# A nanobody against a DUF2255 family protein

A tryptophan in a helix of the target, a DUF2255 family protein from the Terrabacteria group, marked a site with an unusual mixture of chemistry. Its indole ring offered both a flat surface and a hydrogen bond donor, and it shared the site with arginines, threonines and other aromatic residues. All structures and outcomes here came from computational prediction, with nothing measured in the laboratory.

Target sequence: MAAPFPPSLLRRLSRAYSIKIETRDRADAPWHRTTVWVAVDQATGAVYVRSVRGPRGNWYRRLLANPQGSVAVSDERVGVKAVPATADEITLVSDLFQRKYANDQHMLAIQRPEVVPATFQLVPAEV

Starting nanobody: QVQLQESGGGLVQAGGSLRLSCTVSGRTSDVYVMGWFRQAAGKGREFVAAMLWDVGKTYHTDSVKGRFTISKDSAKNTMYLQMNSLKPEDTAVYYCAHAEEFGGRFGEEDFDNWGQGTQVTVSS

In silico complex, binder last:
Amino acid sequence: MAAPFPPSLLRRLSRAYSIKIETRDRADAPWHRTTVWVAVDQATGAVYVRSVRGPRGNWYRRLLANPQGSVAVSDERVGVKAVPATADEITLVSDLFQRKYANDQHMLAIQRPEVVPATFQLVPAEV
Amino acid sequence: QVQLQESGGGLVQAGGSLRLSCTVSGRTSDVYVMGWFRQAAGKGREFVAAMLWDVGKTYHTDSVKGRFTISKDSAKNTMYLQMNSLKPEDTAVYYCAHAEEFGGRFGEEDFDNWGQGTQVTVSS
């Protein structure tokens, strides 16, 4: 099991409406920065992201090709590794997003069956 | 890297029309958001209109609905803003903007790439 994120970072990720995820095609390529929703499972400390564009999302596709990335929240940047969510985690993330983003106009889009597979767990990693 | 270039700004009398263009280069897919923002002297940059490029869904701020229309020409990689019934309060520098994904807001922080801007001046 990967090391957890520090508790202070988990609190910031839980509170943030959105974060910046930074992805690139390979280690020497320029970073691409994308605003995404984020959910934290309070029971485990696991951190999840999902592309509202589903499998066509550019950042999602970059992380499939190169799972090394980073996240930025406030002034902090942290290296991460993207791990494809399991079927149980996809269901969990849909519930977490429903609670966190209940009033957002894009809730229906991010819950569509063709979209939900575009879900990663993010785990801490060296950049 | 995505690069954006605006054109079509200028001086026009109130009630007149103007069409802005934004040419996009360096694109990697058609799954992105294009937007128009404007900044009047002494004010922050405000949202005007946006389009989800791949599906063509558009959004407009209330103050421009019915007067401004965002559109595209996919073959020319160009976004347009048709501005009709222009008012002096529409005077601003207009910016074209690009984001890879739409996160539910049209804030300045939600867009990643910006053009240099084009001045629109509406005289009374």

Residues are numbered sequentially along each chain, without an antibody numbering scheme. The tryptophan was target W59, which the binder's CDR3 loop reached through E101. CDR1 and CDR2 lay toward target R53, R56 and N58. Every change was made in the binder, and each variant was built on and compared with the baseline, the best design up to that point.

## The three loops and their partners

The variant E101S/G104I came out far behind in the prediction. Binder E101 had hydrogen-bonded to target S51, W59 and the backbone of V52, while lying against R53. Binder G104 had only grazed target D104, Q105 and H106. Serine probably lacked the reach of glutamate, and isoleucine may have crowded the loop, but no reliable pose emerged to separate these effects.

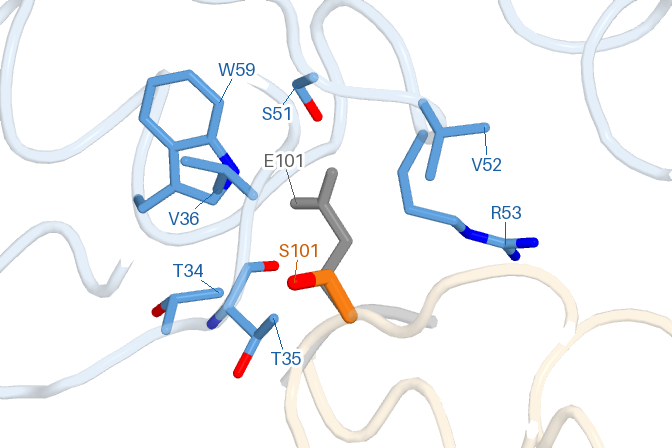
E101S overlaid on the baseline pose near target S51, V52, R53 and W59, with the old side chain gray, the new one orange and target residues blue. In every panel, a dashed line is a polar contact in that particular model; the discussion ignores those that don't recur across predictions.

V55P, in CDR2, finished about level with the baseline and was not kept. The valine had brushed target R53, whereas proline made no lasting contact. Binder D30 traded its salt bridge with target R56 for a hydrogen bond to N58, and binder V31 left both arginines as Y32 settled against R53. This edge seemed able to exchange contacts at little cost.

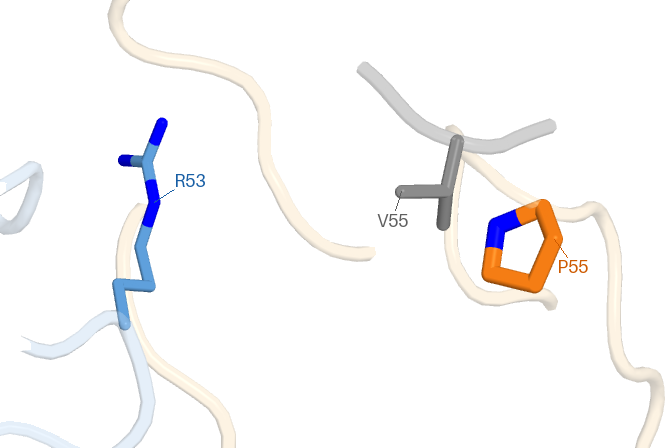
V55P beside target R53.

With D54S/E101N, the prediction fell far behind. Binder D54 had formed a salt bridge with target R53, so the pair removed that charge as well as the carboxylate facing target W59. Neutral, shorter replacements plausibly suited this arginine-rich surface poorly, although the variant could not be placed with confidence.

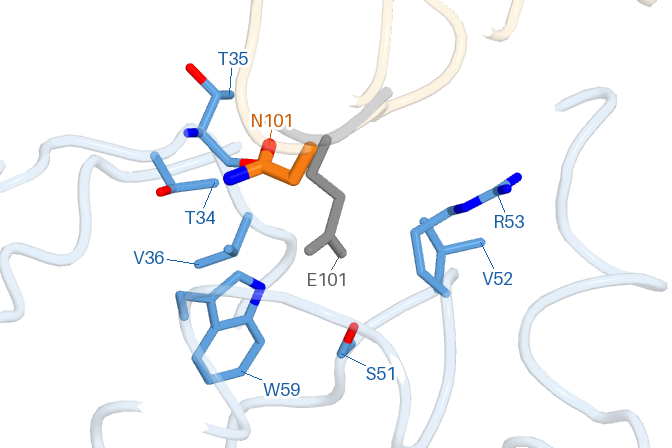
E101N overlaid on the baseline pose near target S51, V52, R53 and W59.

V31Q/F102H came out behind. Binder V31 had rested against target R53 and R56, its backbone bonded to N58, and binder F102 had leaned on target H106. Both changes made a nonpolar side chain polar, which may have weakened the packing. The pose was too uncertain to show which mattered.

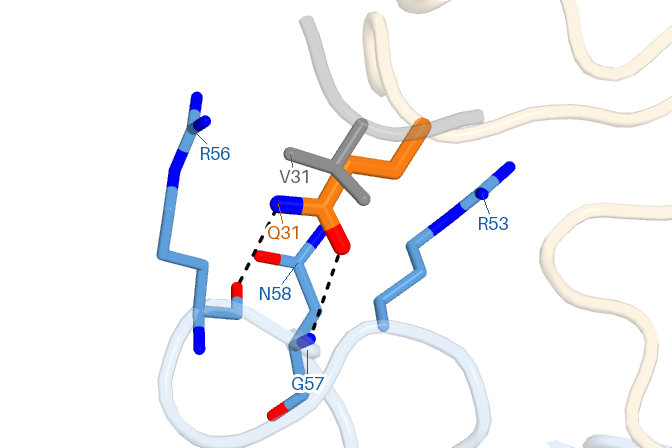
V31Q near target R53, R56, G57 and N58.

D54Q/D112W landed far behind and gave no dependable pose. Glutamine could not preserve the salt bridge from binder D54 to target R53. Binder D112 had only skimmed target K20, R33 and T34, and a bulky, uncharged tryptophan may have fitted badly among these polar residues. Either change could have been responsible.

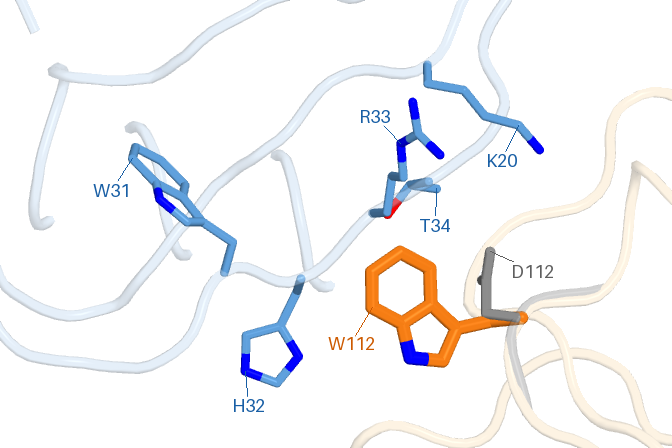
D112W overlaid on the baseline pose near target K20, R33 and T34.

## CDR3 along the target strands

The prediction put E100Y/R105F far behind. Binder E100 had made a hydrogen bond to target T34 and a salt bridge with R62, while binder R105 had lain against target Y17. Aromatic rings at both positions removed the charges and added rigid bulk. Losing the salt bridge was one possible cause, but the model offered no trustworthy arrangement to inspect.

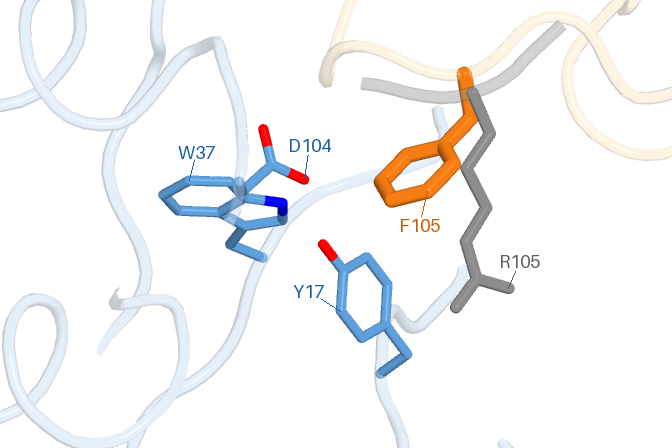
R105F overlaid on the baseline pose near target Y17, W37 and D104.

E100D/E109D came out ahead and became the baseline. Binder D100 retained the bonds to target T34 and R62, added a hydrogen bond to N58, and nestled against T34 and N58. Binder D109 kept the backbone bond to target K20. Nearby in CDR3, E101 gained a backbone bond to target R53 and F102 met target W37, while G103 lost its bond to W37. The shorter acid at position 100 appeared to fit more snugly, though this pair alone could not establish its share of the gain.

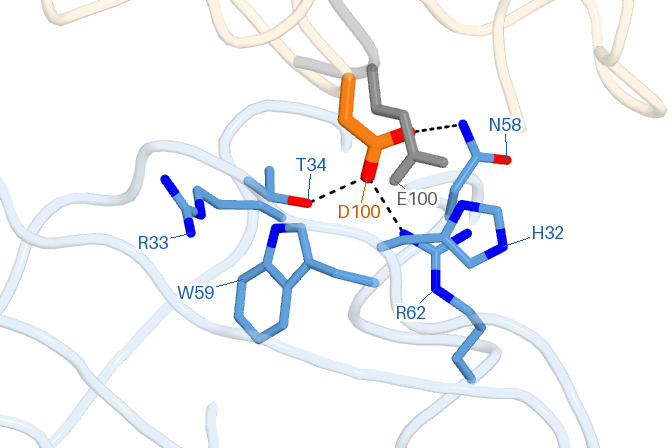
E100D among target T34, N58, W59 and R62.

R27K/F102L slipped behind the new baseline. Binder F102 had spread across target T35, W37, V52 and H106, but leucine only grazed V52. In CDR1, lysine lost the faint contact of R27 with target N58. The larger loss of contact pointed to the missing ring, suggesting that hydrophobicity alone was insufficient, although the changes were not tested apart.

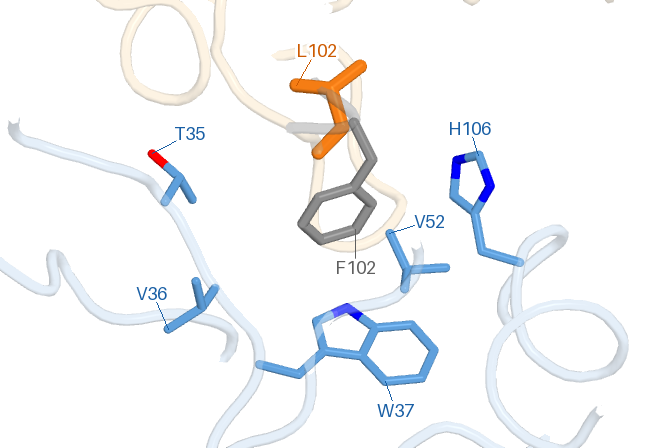
F102L near target T35, W37, V52 and H106.

## The margins of CDR2 and CDR1

K57I, a single change in CDR2, came out far behind. Binder K57 had no persistent contact with the target, and the variant had no reliable pose. The contacts therefore did not explain the result, although an effect on loop shape was conceivable.

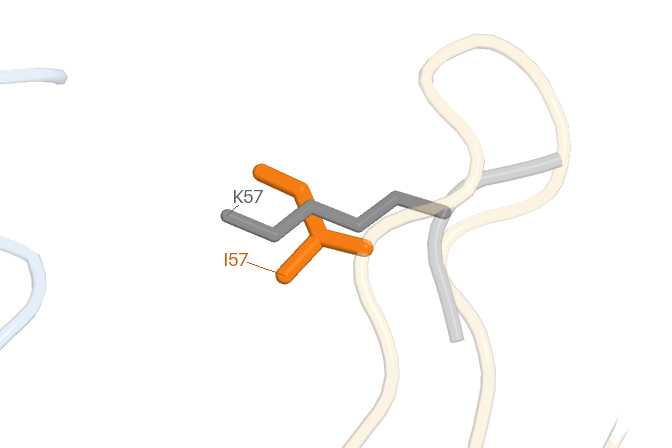
K57I, with no target residue close enough to be drawn.

Y32N also trailed in the prediction. Tyrosine and asparagine each touched target R53 only lightly, yet the binder shifted. Its D30 lost the salt bridge with target R56 and its V31 left R53, while its R27 came near both target D25 and the like-charged R62. The tyrosine may have helped position CDR1 without contributing much direct contact.

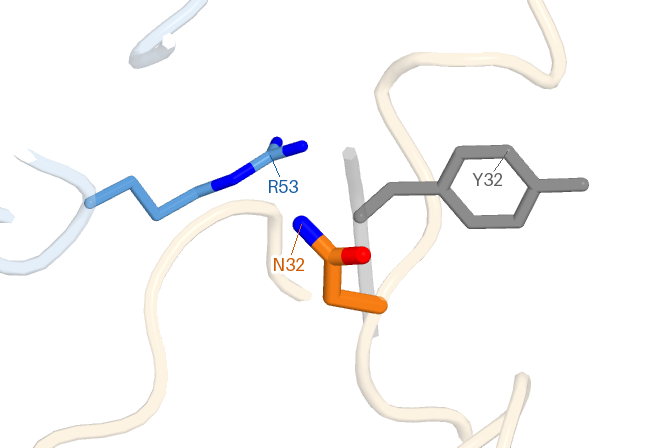
Y32N beside target R53.

## The acidic residues of CDR3

E101T came out far behind, with no credible pose. Here the loss of binder E101 stood alone, removing the side chain that bonded to target S51, W59 and the V52 backbone. A long arm ending in a carboxylate could accept hydrogen bonds from these scattered donors, which short, branched threonine presumably could not span. The earlier serine and asparagine variants fitted the same reading.

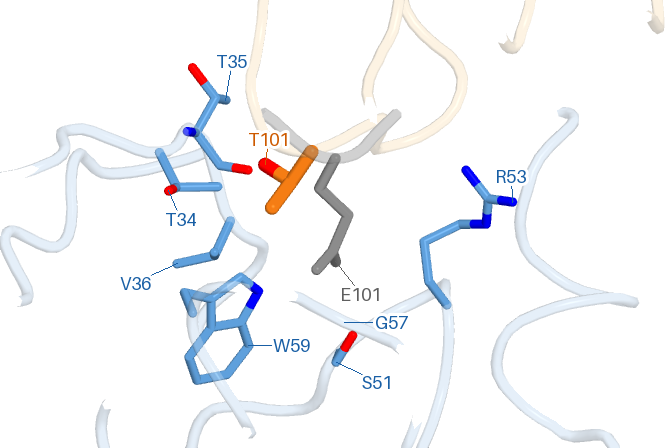
E101T overlaid on the baseline pose near target S51, R53 and W59.

D112E moved ahead in the prediction and was carried forward. In the baseline, binder D112 had formed a salt bridge with target K20. Glutamate instead lay along target R33 and T34 and hydrogen-bonded to both the side chain and backbone of T35. Binder D100 also gained a backbone bond to target N58. The extra methylene apparently let the acid reach the strand, outweighing the lost salt bridge and the approach of binder R27 to the like charge of target R62.

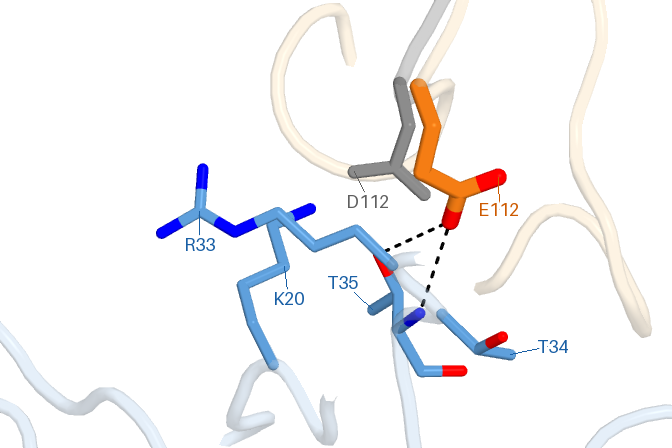
D112E near target K20, R33, T34 and T35.

Swapping the neighboring acids, D100E/E101D, left the variant far behind. Binder E100 kept the salt bridge with target R62 but exchanged hydrogen bonds to T34 and N58 for one to H32. Binder D101 still touched target W59 and bonded to the N58 backbone, but lost the hydrogen bonds to S51, V52 and W59. Since the total charge was unchanged, the placement of each carboxylate seemed to be what mattered.

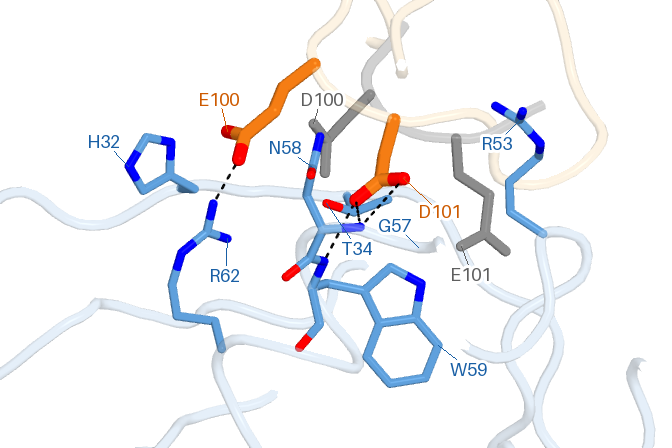
D100E/E101D near target H32, T34, R53, N58, W59 and R62.

## The rim and center of the interface

K57I, repeated on the updated baseline, again came out far behind. As before, the binder's lysine had no stable partner on the target and the isoleucine variant could not be confidently placed. The result was consistent across both backgrounds but remained unexplained.

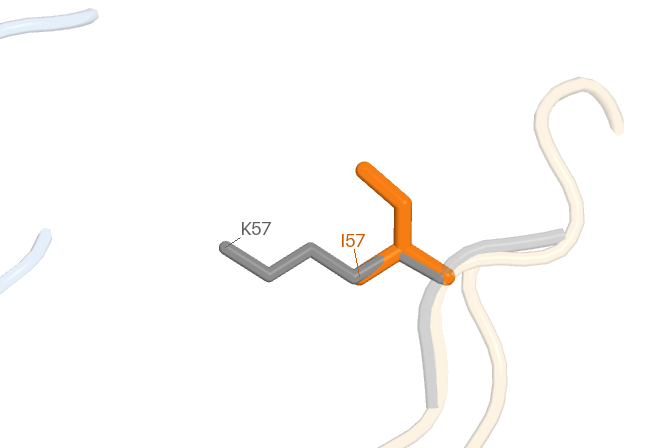
K57I overlaid on the baseline pose, with no target residue within drawing range.

F102Y/D110S finished far behind as well. The binder's tyrosine touched and hydrogen-bonded to target H106, but gave up the packing of phenylalanine against W37 and V52. Position 110 had only marginal contacts before and after. The hydroxyl may have drawn the ring away from its nonpolar seat, though the lost charge of binder D110 could also have contributed.

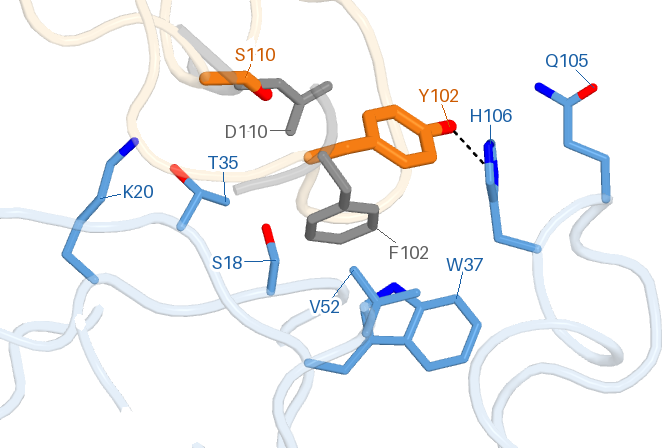
F102Y/D110S near target K20, T35, W37, V52 and H106.

The lone reversion D100E came out behind. Glutamate still reached target T34 and R62, but lost the hydrogen bonds to N58 and the close packing on T34. Binder E101 also lost its backbone bond to target R53, and new contacts with target W37 and H106 did not compensate. This variant isolated the preference for aspartate at position 100, probably a matter of shorter reach fitting the site.

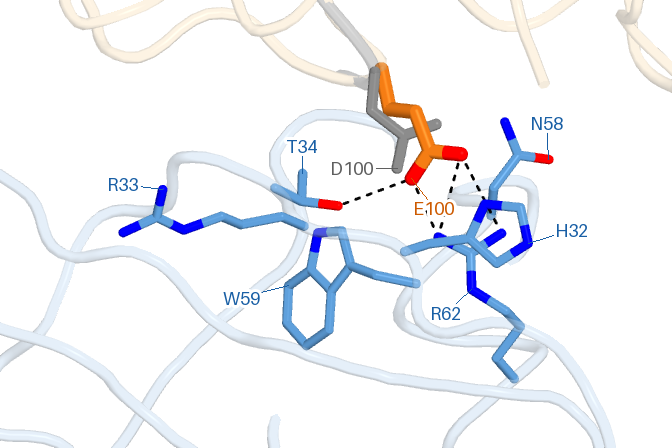
D100E among target T34, N58, W59 and R62.

For F102N/R105Y, the prediction dropped far behind and yielded no reliable pose. Small, polar asparagine replaced the binder ring that had covered target W37, V52 and H106, and tyrosine replaced the arginine beside target Y17. Lost packing was a plausible cause, but neither change could be judged separately.

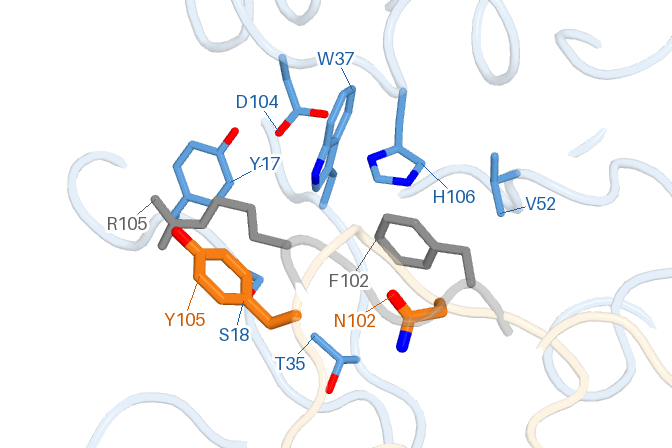
F102N/R105Y near target Y17, W37, V52 and H106.

T28I, in CDR1, came out far behind. Neither side chain held a contact with the target, but the pose moved. Binder S29, D30 and V31 lost interactions with target N58, R56 and R53, respectively, while binder Y32 settled against target V52 and R53. The effect appeared indirect, and the contacts did not reveal why isoleucine caused it.

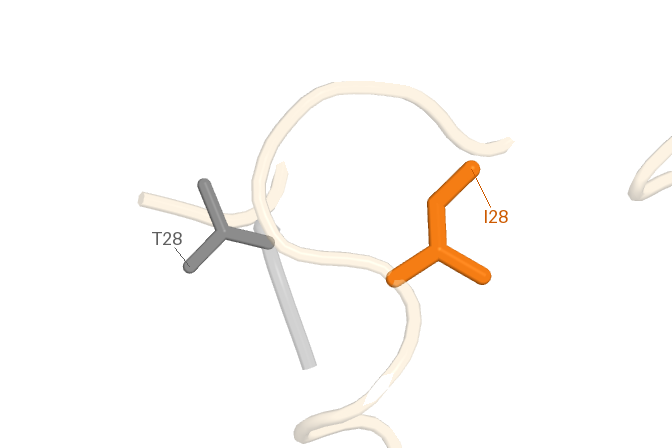
T28I, with no target residue near enough to be drawn.

## What the target wants from a binder

The best design carried E100D/E109D/D112E and came out far ahead of the starting nanobody in the prediction. Its modelled interface was moderately confident.

Final nanobody: QVQLQESGGGLVQAGGSLRLSCTVSGRTSDVYVMGWFRQAAGKGREFVAAMLWDVGKTYHTDSVKGRFTISKDSAKNTMYLQMNSLKPEDTAVYYCAHADEFGGRFGEDDFENWGQGTQVTVSS

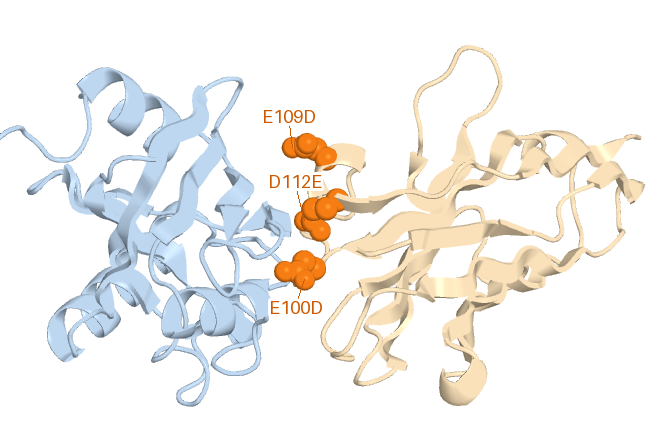
The final complex, with the target pale blue, the binder pale orange and the side chains that differ from the start as orange spheres.

The predictions favored CDR3 acids of the appropriate length. Binder position 100 preferred aspartate against target T34, N58 and R62. Position 101 needed glutamate to reach target S51, V52 and W59, and position 112 preferred glutamate along target R33 to T35. The separate value of binder D109 remained unknown.

Phenylalanine at binder position 102, against target W37, V52 and H106, was also favored, although every replacement came with a second change. The same caution applied to binder V31 and D54 beside the target's arginines, and to R105 beside target Y17.

The predictions argued against shortening binder E101, swapping the neighboring acids, or introducing T28I, Y32N or K57I. Those last positions showed that a residue with little or no direct contact was not necessarily free to change.